# Side-chain replacements in a minibinder against a bacterial protein

The target is a bacterial putative restriction endonuclease domain-containing protein.

Target sequence: MSLQARPHVTAQEYLAWERRQETRHEYVDGEIYAMTGASREHNLVCGNTFAALHAQLRATPCEVYNNDMRVKVSETGIYTYPDIVIACADPQFEDAEVDTLLNPTLIIEVLSDSTEHYDRGTKFQHYRTLASLQDYLLVAQTESRVEHYVREAGSRWLLTEYRGLDDKLELVSVGCRLLLREMYERVPL

Starting binder: DPERLGNAAVELLNRYREDKSADGQRIADRGRLVLVLYLRGTDPAAFERLVEETFGLVAEVERRQ

Backbone model:
Amino acid sequence: MSLQARPHVTAQEYLAWERRQETRHEYVDGEIYAMTGASREHNLVCGNTFAALHAQLRATPCEVYNNDMRVKVSETGIYTYPDIVIACADPQFEDAEVDTLLNPTLIIEVLSDSTEHYDRGTKFQHYRTLASLQDYLLVAQTESRVEHYVREAGSRWLLTEYRGLDDKLELVSVGCRLLLREMYERVPL
Amino acid sequence: DPERLGNAAVELLNRYREDKSADGQRIADRGRLVLVLYLRGTDPAAFERLVEETFGLVAEVERRQ
């Protein structure tokens, strides 16, 4: 075995191992990454946003998941745990364990200092290969700021930035609305 | 305990995968190999040797810092 070769973990090896772990890990290009704990502000934004979406989706064919739902991006082979995921109509899973979603309609990532560049850059590049994905949100935890990417025809994405607590964003793909004041309830800004 | 050592390899990768120094890259490469040998389980002697060599290297590198 050559130490100069770059051996890597296969997706199958990762998944079997990950299912035995007590903490979560993401998988990117043969590498396993441990997930870190989240701040109070991150938890509040996630909880507030999840609750608002859950209430609105109750009578729809969409389900909202927290960061325990693993997502596989089949084209690029990565496995992640987005902070909030919505799947509509016919959610598809990798196998009979029903623990790895393939076709999210909407993904929300709540930014931390350590993840912001990745979430905005390379991670979004992976997510854009998901044919099912219609909305991607980047939500700041240290200020009132939401970056909303909406998929459009012709491989285009429309970015709109919201900064006001009275701003409201429309999530047309899932029939929901988010008011920034509700997302940031009790968050020290 | 092989699972504990496999998890330690993930921890080493978290520390050193972005380290651009030659020593950091060597540690990261060895951590990857330890993890692969652990997960496959087909060569326990190689796994044990590589674990010993890898953590010896880590100790030497960290002492110099």
């Amino acid at each position: 075995m050559s130490l100069q070769a770059r051996p890597h973990v296969t997706a199958q090896e990762y998944l079997a191992w990950e299912r035995r772990q007590e903490t979560r890990h993401e998988y990117v290009d043969g590498e396993i990454y441990a997930m870190t704990g989240a701040s109070r502000e991150h938890n509040l934004v996630c909880g507030n946003t999840f609750a608002a979406l859950h209430a609105q989706l109750r009578a729809t064919p969409c389900e909202v998941y927290n960061n325990d739902m693993r997502v596989k991006v089949s084209e690029t082979g990565i496995y992640t745990y987005p902070d909030i995921v919505i799947a509509c109509a016919d959610p598809q899973f990798e196998d009979a364990e029903v623990d790895t979603l393939l076709n999210p309609t909407l993904i929300i990532e709540v930014l931390s200092d350590s993840t912001e560049h990745y979430d905005r850059g390379t991670k979004f590049q992976h997510y854009r290969t998901l044919a099912s994905l219609q909305d991607y949100l980047l939500v700041a935890q240290t200020e009132s700021r939401v970056e909303h990417y909406v998929r459009e025809a012709g491989s285009r994405w429309l970015l709109t930035e919201y900064r006001g607590l009275d701003d409201k964003l429309e999530l047309v793909s899932v029939g929901c609305r988010l008011l920034l004041r509700e997302m940031y309830e009790r968050v020290p800004l | 305990d092989p699972e504990r050592l496999g998890n330690a390899a993930v921890e080493l990768l978290n520390r050193y995968r972005e380290d651009k120094s030659a020593d950091g890259q060597r540690i990261a490469d060895r951590g990857r190999l330890v993890l692969v040998l652990y997960l496959r389980g087909t060569d326990p002697a190689a796994f044990e040797r590589l674990v010993e060599e890898t953590f010896g290297l880590v100790a030497e590198v960290e002492r110099r810092q």

All structures and outcomes here are computed predictions that have not been checked by experiment.

## Trial 1: Arg17Leu and Val36Thr

Together, Arg17Leu and Val36Thr are predicted to impair binding relative to the starting design. The binder's Arg17 forms a salt bridge with target Glu31, hydrogen-bonds to the Ile32 backbone and rests against Tyr33, while binder Val36 touches target Pro7. The variant has no reliable placement on the target. Leucine cannot make arginine's polar bonds and threonine is less hydrophobic than valine, so either could be responsible.

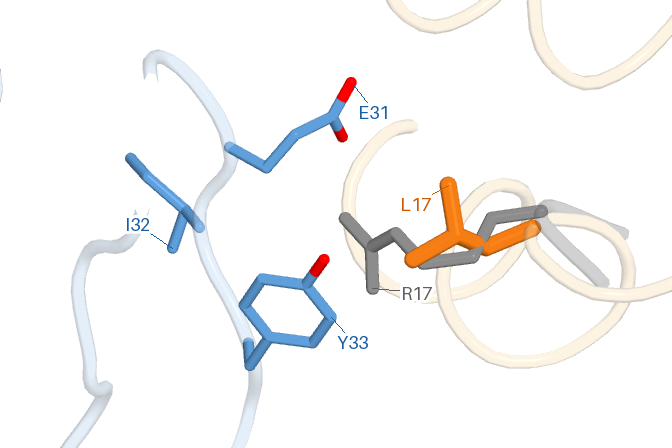
Arg17Leu overlaid on the earlier pose beside target Glu31, Ile32 and Tyr33, with the old side chain gray, the new one orange and target residues blue. In every panel, a dashed line is a polar contact in that particular model; a bond that most other predictions lack is treated as absent in the text.

## Trial 2: Leu33His

Leu33His is predicted to improve binding and is carried forward. On the binder's second helix, leucine lies against target Met1 and Pro7, whereas histidine keeps only Pro7. These contacts do not explain the gain.

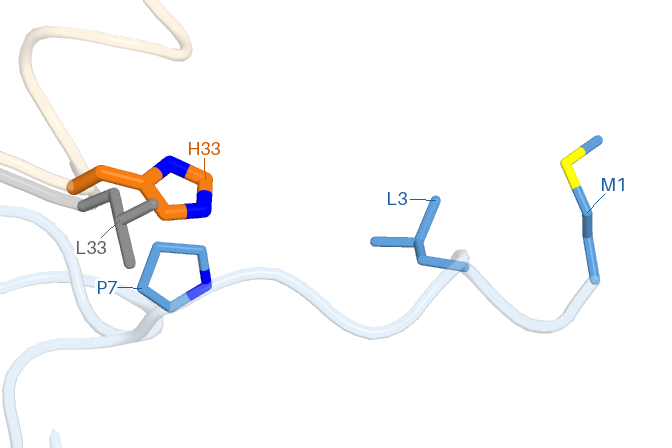
Leu33His near target Met1, Leu3 and Pro7.

## Trial 3: Asn7Glu and Leu13Lys

Combining Asn7Glu with Leu13Lys is predicted to impair binding severely. On the binder's first helix, Asn7 hydrogen-bonds to target Trp17 and Gln21, and Leu13 only grazes target Glu31. No dependable complex emerges afterward. Losing asparagine's hydrogen-bond donor may matter, though the lysine could also contribute.

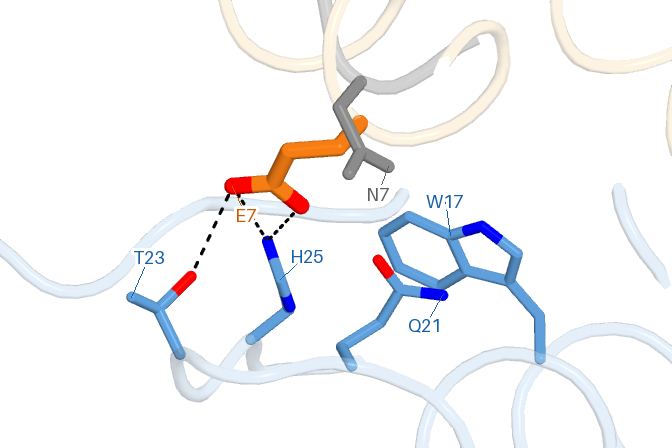
Asn7Glu among target Trp17, Gln21, Thr23 and His25.

## Trial 4: Asn14Trp

Asn14Trp alone is predicted to impair binding greatly. The binder's Asn14 sits against target Ala34, and with tryptophan the binder's position becomes uncertain. The large indole ring probably lacks room beside this target strand.

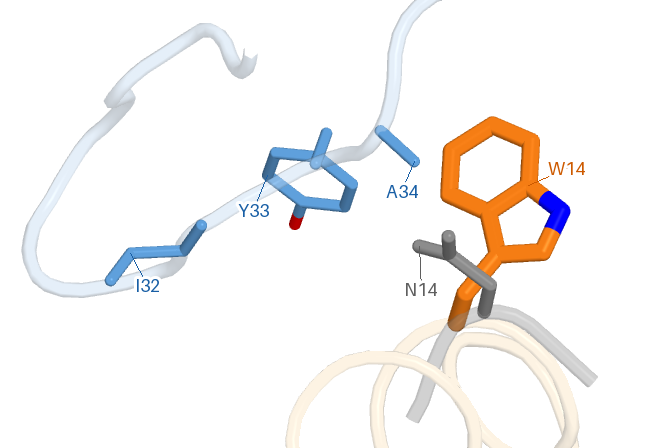
Asn14Trp beside target Ile32, Tyr33 and Ala34.

## Trial 5: Leu13Val and Arg40Pro

With Leu13Val and Arg40Pro, predicted binding is much impaired. Binder Leu13 hardly meets the target, but Arg40 hydrogen-bonds to the target's His8 backbone and lies along Glu13, forming a salt bridge with it. The variant cannot be placed confidently. Proline, which lacks those polar groups and disrupts helices, is the likelier cause, although it is not tested alone.

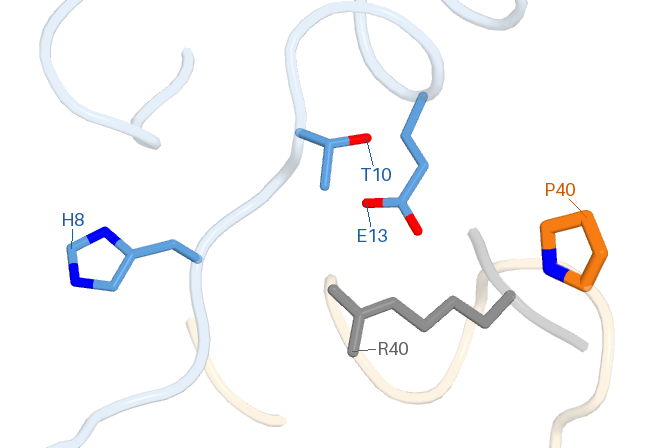
Arg40Pro overlaid on the earlier pose, with target His8, Thr10 and Glu13.

## Trial 6: Asn7Leu and Arg17Gln

Asn7Leu and Arg17Gln are predicted to impair binding sharply, leaving no trustworthy bound structure. Leucine cannot reproduce asparagine's hydrogen bonds to target Trp17 and Gln21. Glutamine can hydrogen-bond, but has no charge to pair with target Glu31. Either loss could loosen the first helix.

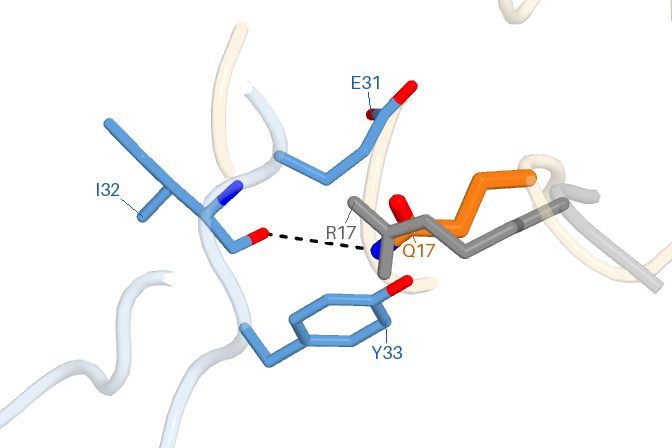
Arg17Gln next to target Glu31, Ile32 and Tyr33.

## Trial 7: His33Leu and Leu35Phe

His33Leu and Leu35Phe are predicted to improve binding greatly, and both enter the best design so far. The restored Leu33 only brushes target Pro7, where histidine rested. Binder Leu35 touches target Val9 alone, whereas Phe35 also reaches Trp17 and Ile32. Elsewhere, binder Asn14 gains a hydrogen bond to the target's Ile32 backbone and contact with Tyr33.

This variant differs from the start only by Leu35Phe, so that replacement earns the credit. The larger ring probably fills a hydrophobic hollow between the target's loop, helix and strand.

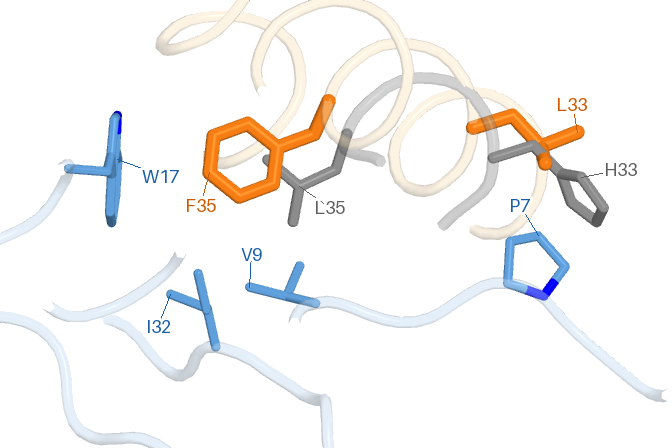
Leu35Phe and His33Leu with target Pro7, Val9, Trp17 and Ile32.

## Trial 8: Arg30Leu and Leu39Ile

Predicted binding improves with Arg30Leu and Leu39Ile, so both are kept. Binder position 30 makes no consistent target contact before or after. At 39, isoleucine stays against target Trp17 and exchanges Val9 for Glu13. Its branching may fit better, or Leu30 may act within the binder; the trial cannot separate the two.

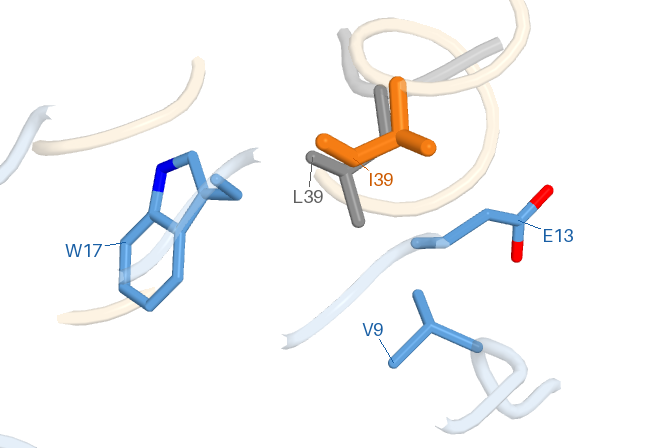
Leu39Ile beside target Val9, Glu13 and Trp17.

## Trial 9: Phe35Tyr and Arg40Leu

The pair Phe35Tyr and Arg40Leu is predicted to impair binding severely, and the bound arrangement becomes unclear. Tyrosine may bury a hydroxyl among the target's hydrophobic Val9, Trp17 and Ile32, while leucine cannot make arginine's polar bonds to target His8 and Glu13.

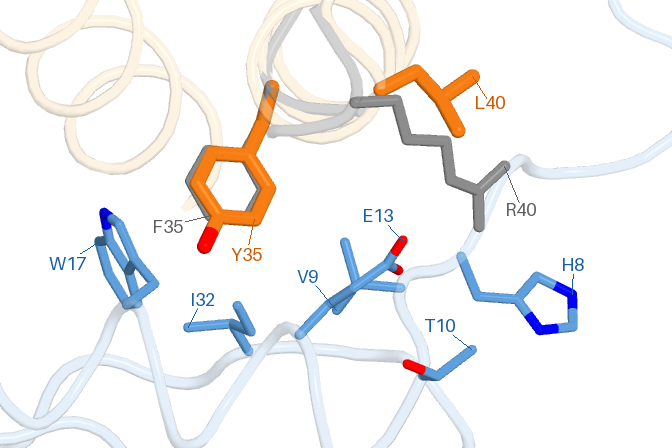
Phe35Tyr and Arg40Leu overlaid on the earlier pose, near target His8, Val9, Glu13, Trp17 and Ile32.

## Trial 10: Asn7Glu and Ile39Val

Asn7Glu with Ile39Val is predicted to impair binding heavily. Binder Glu7 still touches target Trp17, but hydrogen-bonds to Thr23 and His25 instead of Trp17 and Gln21. The binder's shorter Val39 keeps target Trp17 and loses Glu13.

Although binder Val10 gains contact with target Ile32, binder Glu3 loses its salt bridge to target Arg20, and binder Asn14 lets go of target Ile32 and Tyr33. The new hydrogen bonds may come at the price of shifting the first helix.

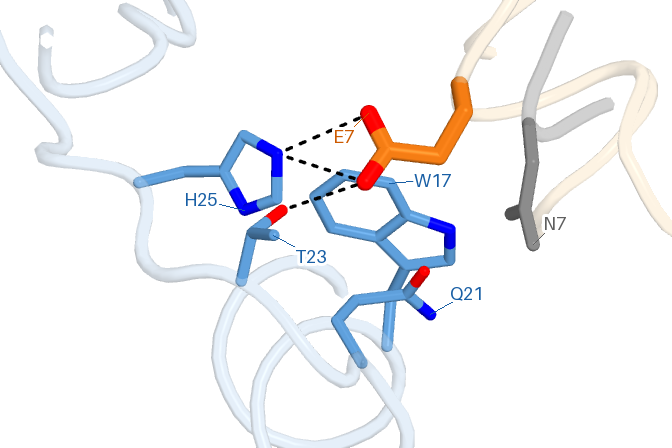
Asn7Glu with target Trp17, Gln21, Thr23 and His25.

## Trial 11: Asn14Glu and Asp29Gly

Introducing Asn14Glu and Asp29Gly greatly impairs predicted binding. Binder Glu14 still touches target Tyr33 and Ala34 and bonds to the Ala34 backbone, but the Ile32 backbone bond disappears, plausibly because glutamate cannot donate a hydrogen bond. Glycine removes a faint contact with target Arg6 and may destabilize the second helix. Binder Tyr38 gains contact with target Trp17, while binder Glu3 loses target Arg20.

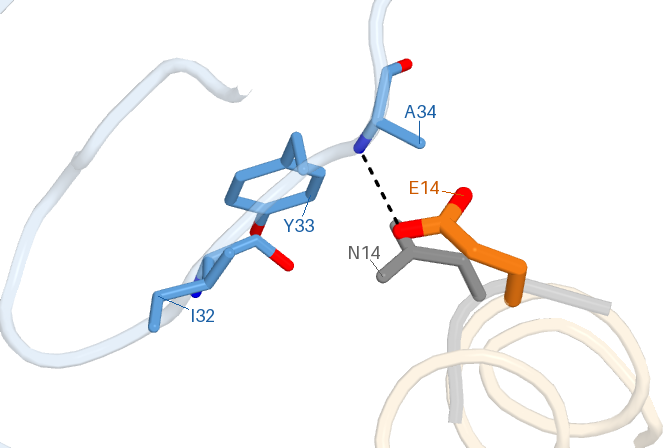
Asn14Glu alongside target Ile32, Tyr33 and Ala34.

## Trial 12: Arg17Pro

On its own, Arg17Pro is predicted to impair binding severely, with no credible pose. Proline cannot supply the salt bridge to target Glu31 or the hydrogen bond to the Ile32 backbone. It may also distort the first helix, so the cost need not reflect lost contacts alone.

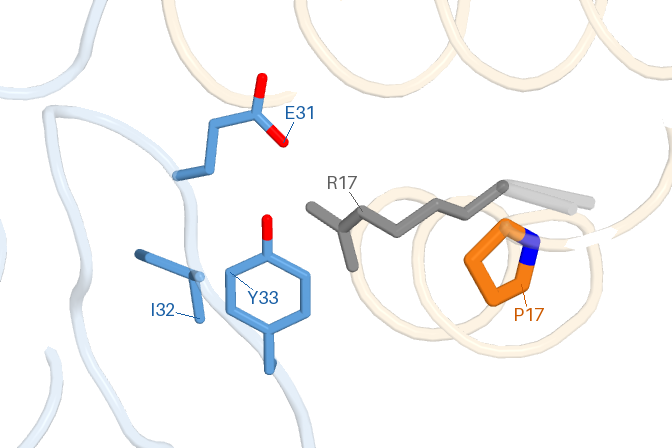
Arg17Pro beside target Glu31, Ile32 and Tyr33.

## Trial 13: Asn14Asp and Arg40Pro

Asn14Asp plus Arg40Pro is predicted to impair binding sharply, and the complex is no longer well defined. Aspartate matches asparagine's size but lacks the amide that probably donates to the target's Ile32 backbone. Proline again removes the side chain that holds target His8 and Glu13, so aspartate's share is unknown.

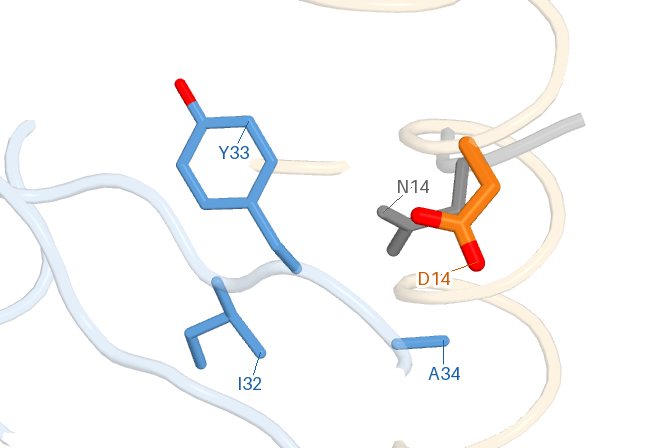
Asn14Asp near target Ile32, Tyr33 and Ala34.

## Trial 14: Phe35Leu and Arg40Met

With Phe35Leu and Arg40Met, binding is predicted to be greatly impaired, and the binder's placement is unreliable. Leucine earlier fell short of target Trp17 and Ile32, and methionine offers length but no charge for target Glu13. Earlier designs docked with Leu35, which suggests that losing Arg40 contributes.

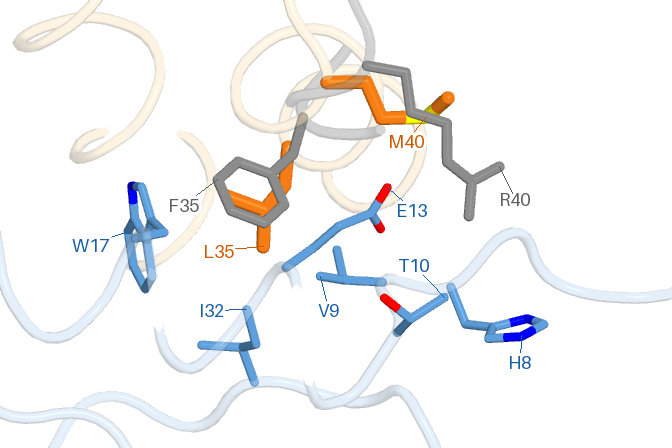
Arg40Met and Phe35Leu among target His8, Val9, Glu13, Trp17 and Ile32.

## Trial 15: Arg32Lys and Phe35Met

Arg32Lys and Phe35Met are predicted to impair binding heavily. Lysine preserves contact with target Pro7 and the Glu31 salt bridge, while leaving the like-charged Arg6. Methionine retains target Trp17 but loses Val9 and Ile32, making it the likelier, though unproven, cause. Binder Tyr38 and Ile39 pick up target Trp17 and Val9 respectively, but binder Glu3 and Asn7 lose their polar bonds.

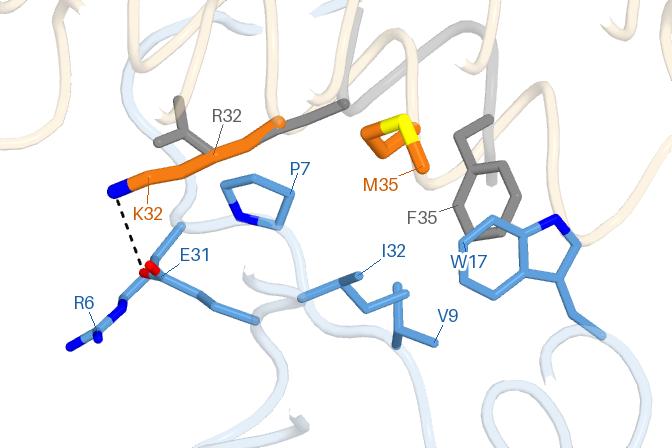
Arg32Lys and Phe35Met with target Arg6, Pro7, Val9, Trp17, Glu31 and Ile32.

## What this target wants from a binder

The best design overall comes from trial 8. It carries Arg30Leu, Leu35Phe and Leu39Ile, has a confidently modelled interface and is predicted to bind far better than the start.

Final binder: DPERLGNAAVELLNRYREDKSADGQRIADLGRLVFVLYIRGTDPAAFERLVEETFGLVAEVERRQ

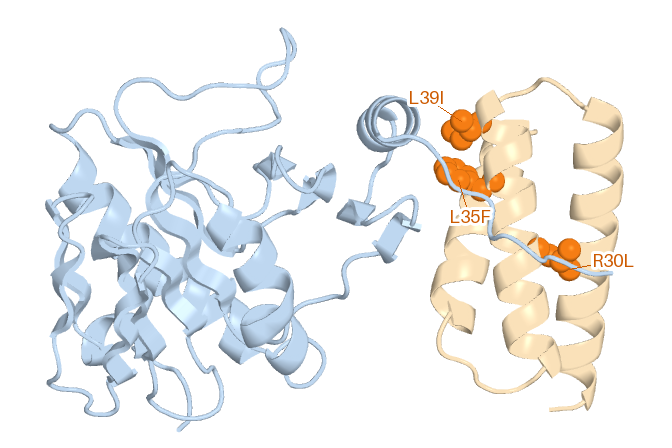
The final complex, with the target pale blue, the binder pale orange and side chains that differ from the start as orange spheres.

The predictions favor a hydrophobic center, above all binder Phe35 against target Val9, Trp17 and Ile32. The binder's Val10 and Ile39 also cover target Trp17, while its Leu33 and Val36 meet target Pro7. Position 33 accepts histidine too.

Around this center, they favor specific polar partners: binder Asn7 for target Trp17 and Gln21, binder Asn14 for the target's Ile32 and Ala34 backbone, and binder arginines at 17 and 40, each joining a target glutamate and a backbone group. Binder Glu3 and Arg32 add salt bridges to target Arg20 and Glu31.

Much of the evidence comes from paired replacements, but it argues against proline or other uncharged residues at 17 and 40, bulk or negative charge at 14, glutamate or leucine at 7, and smaller or more polar substitutes for Phe35.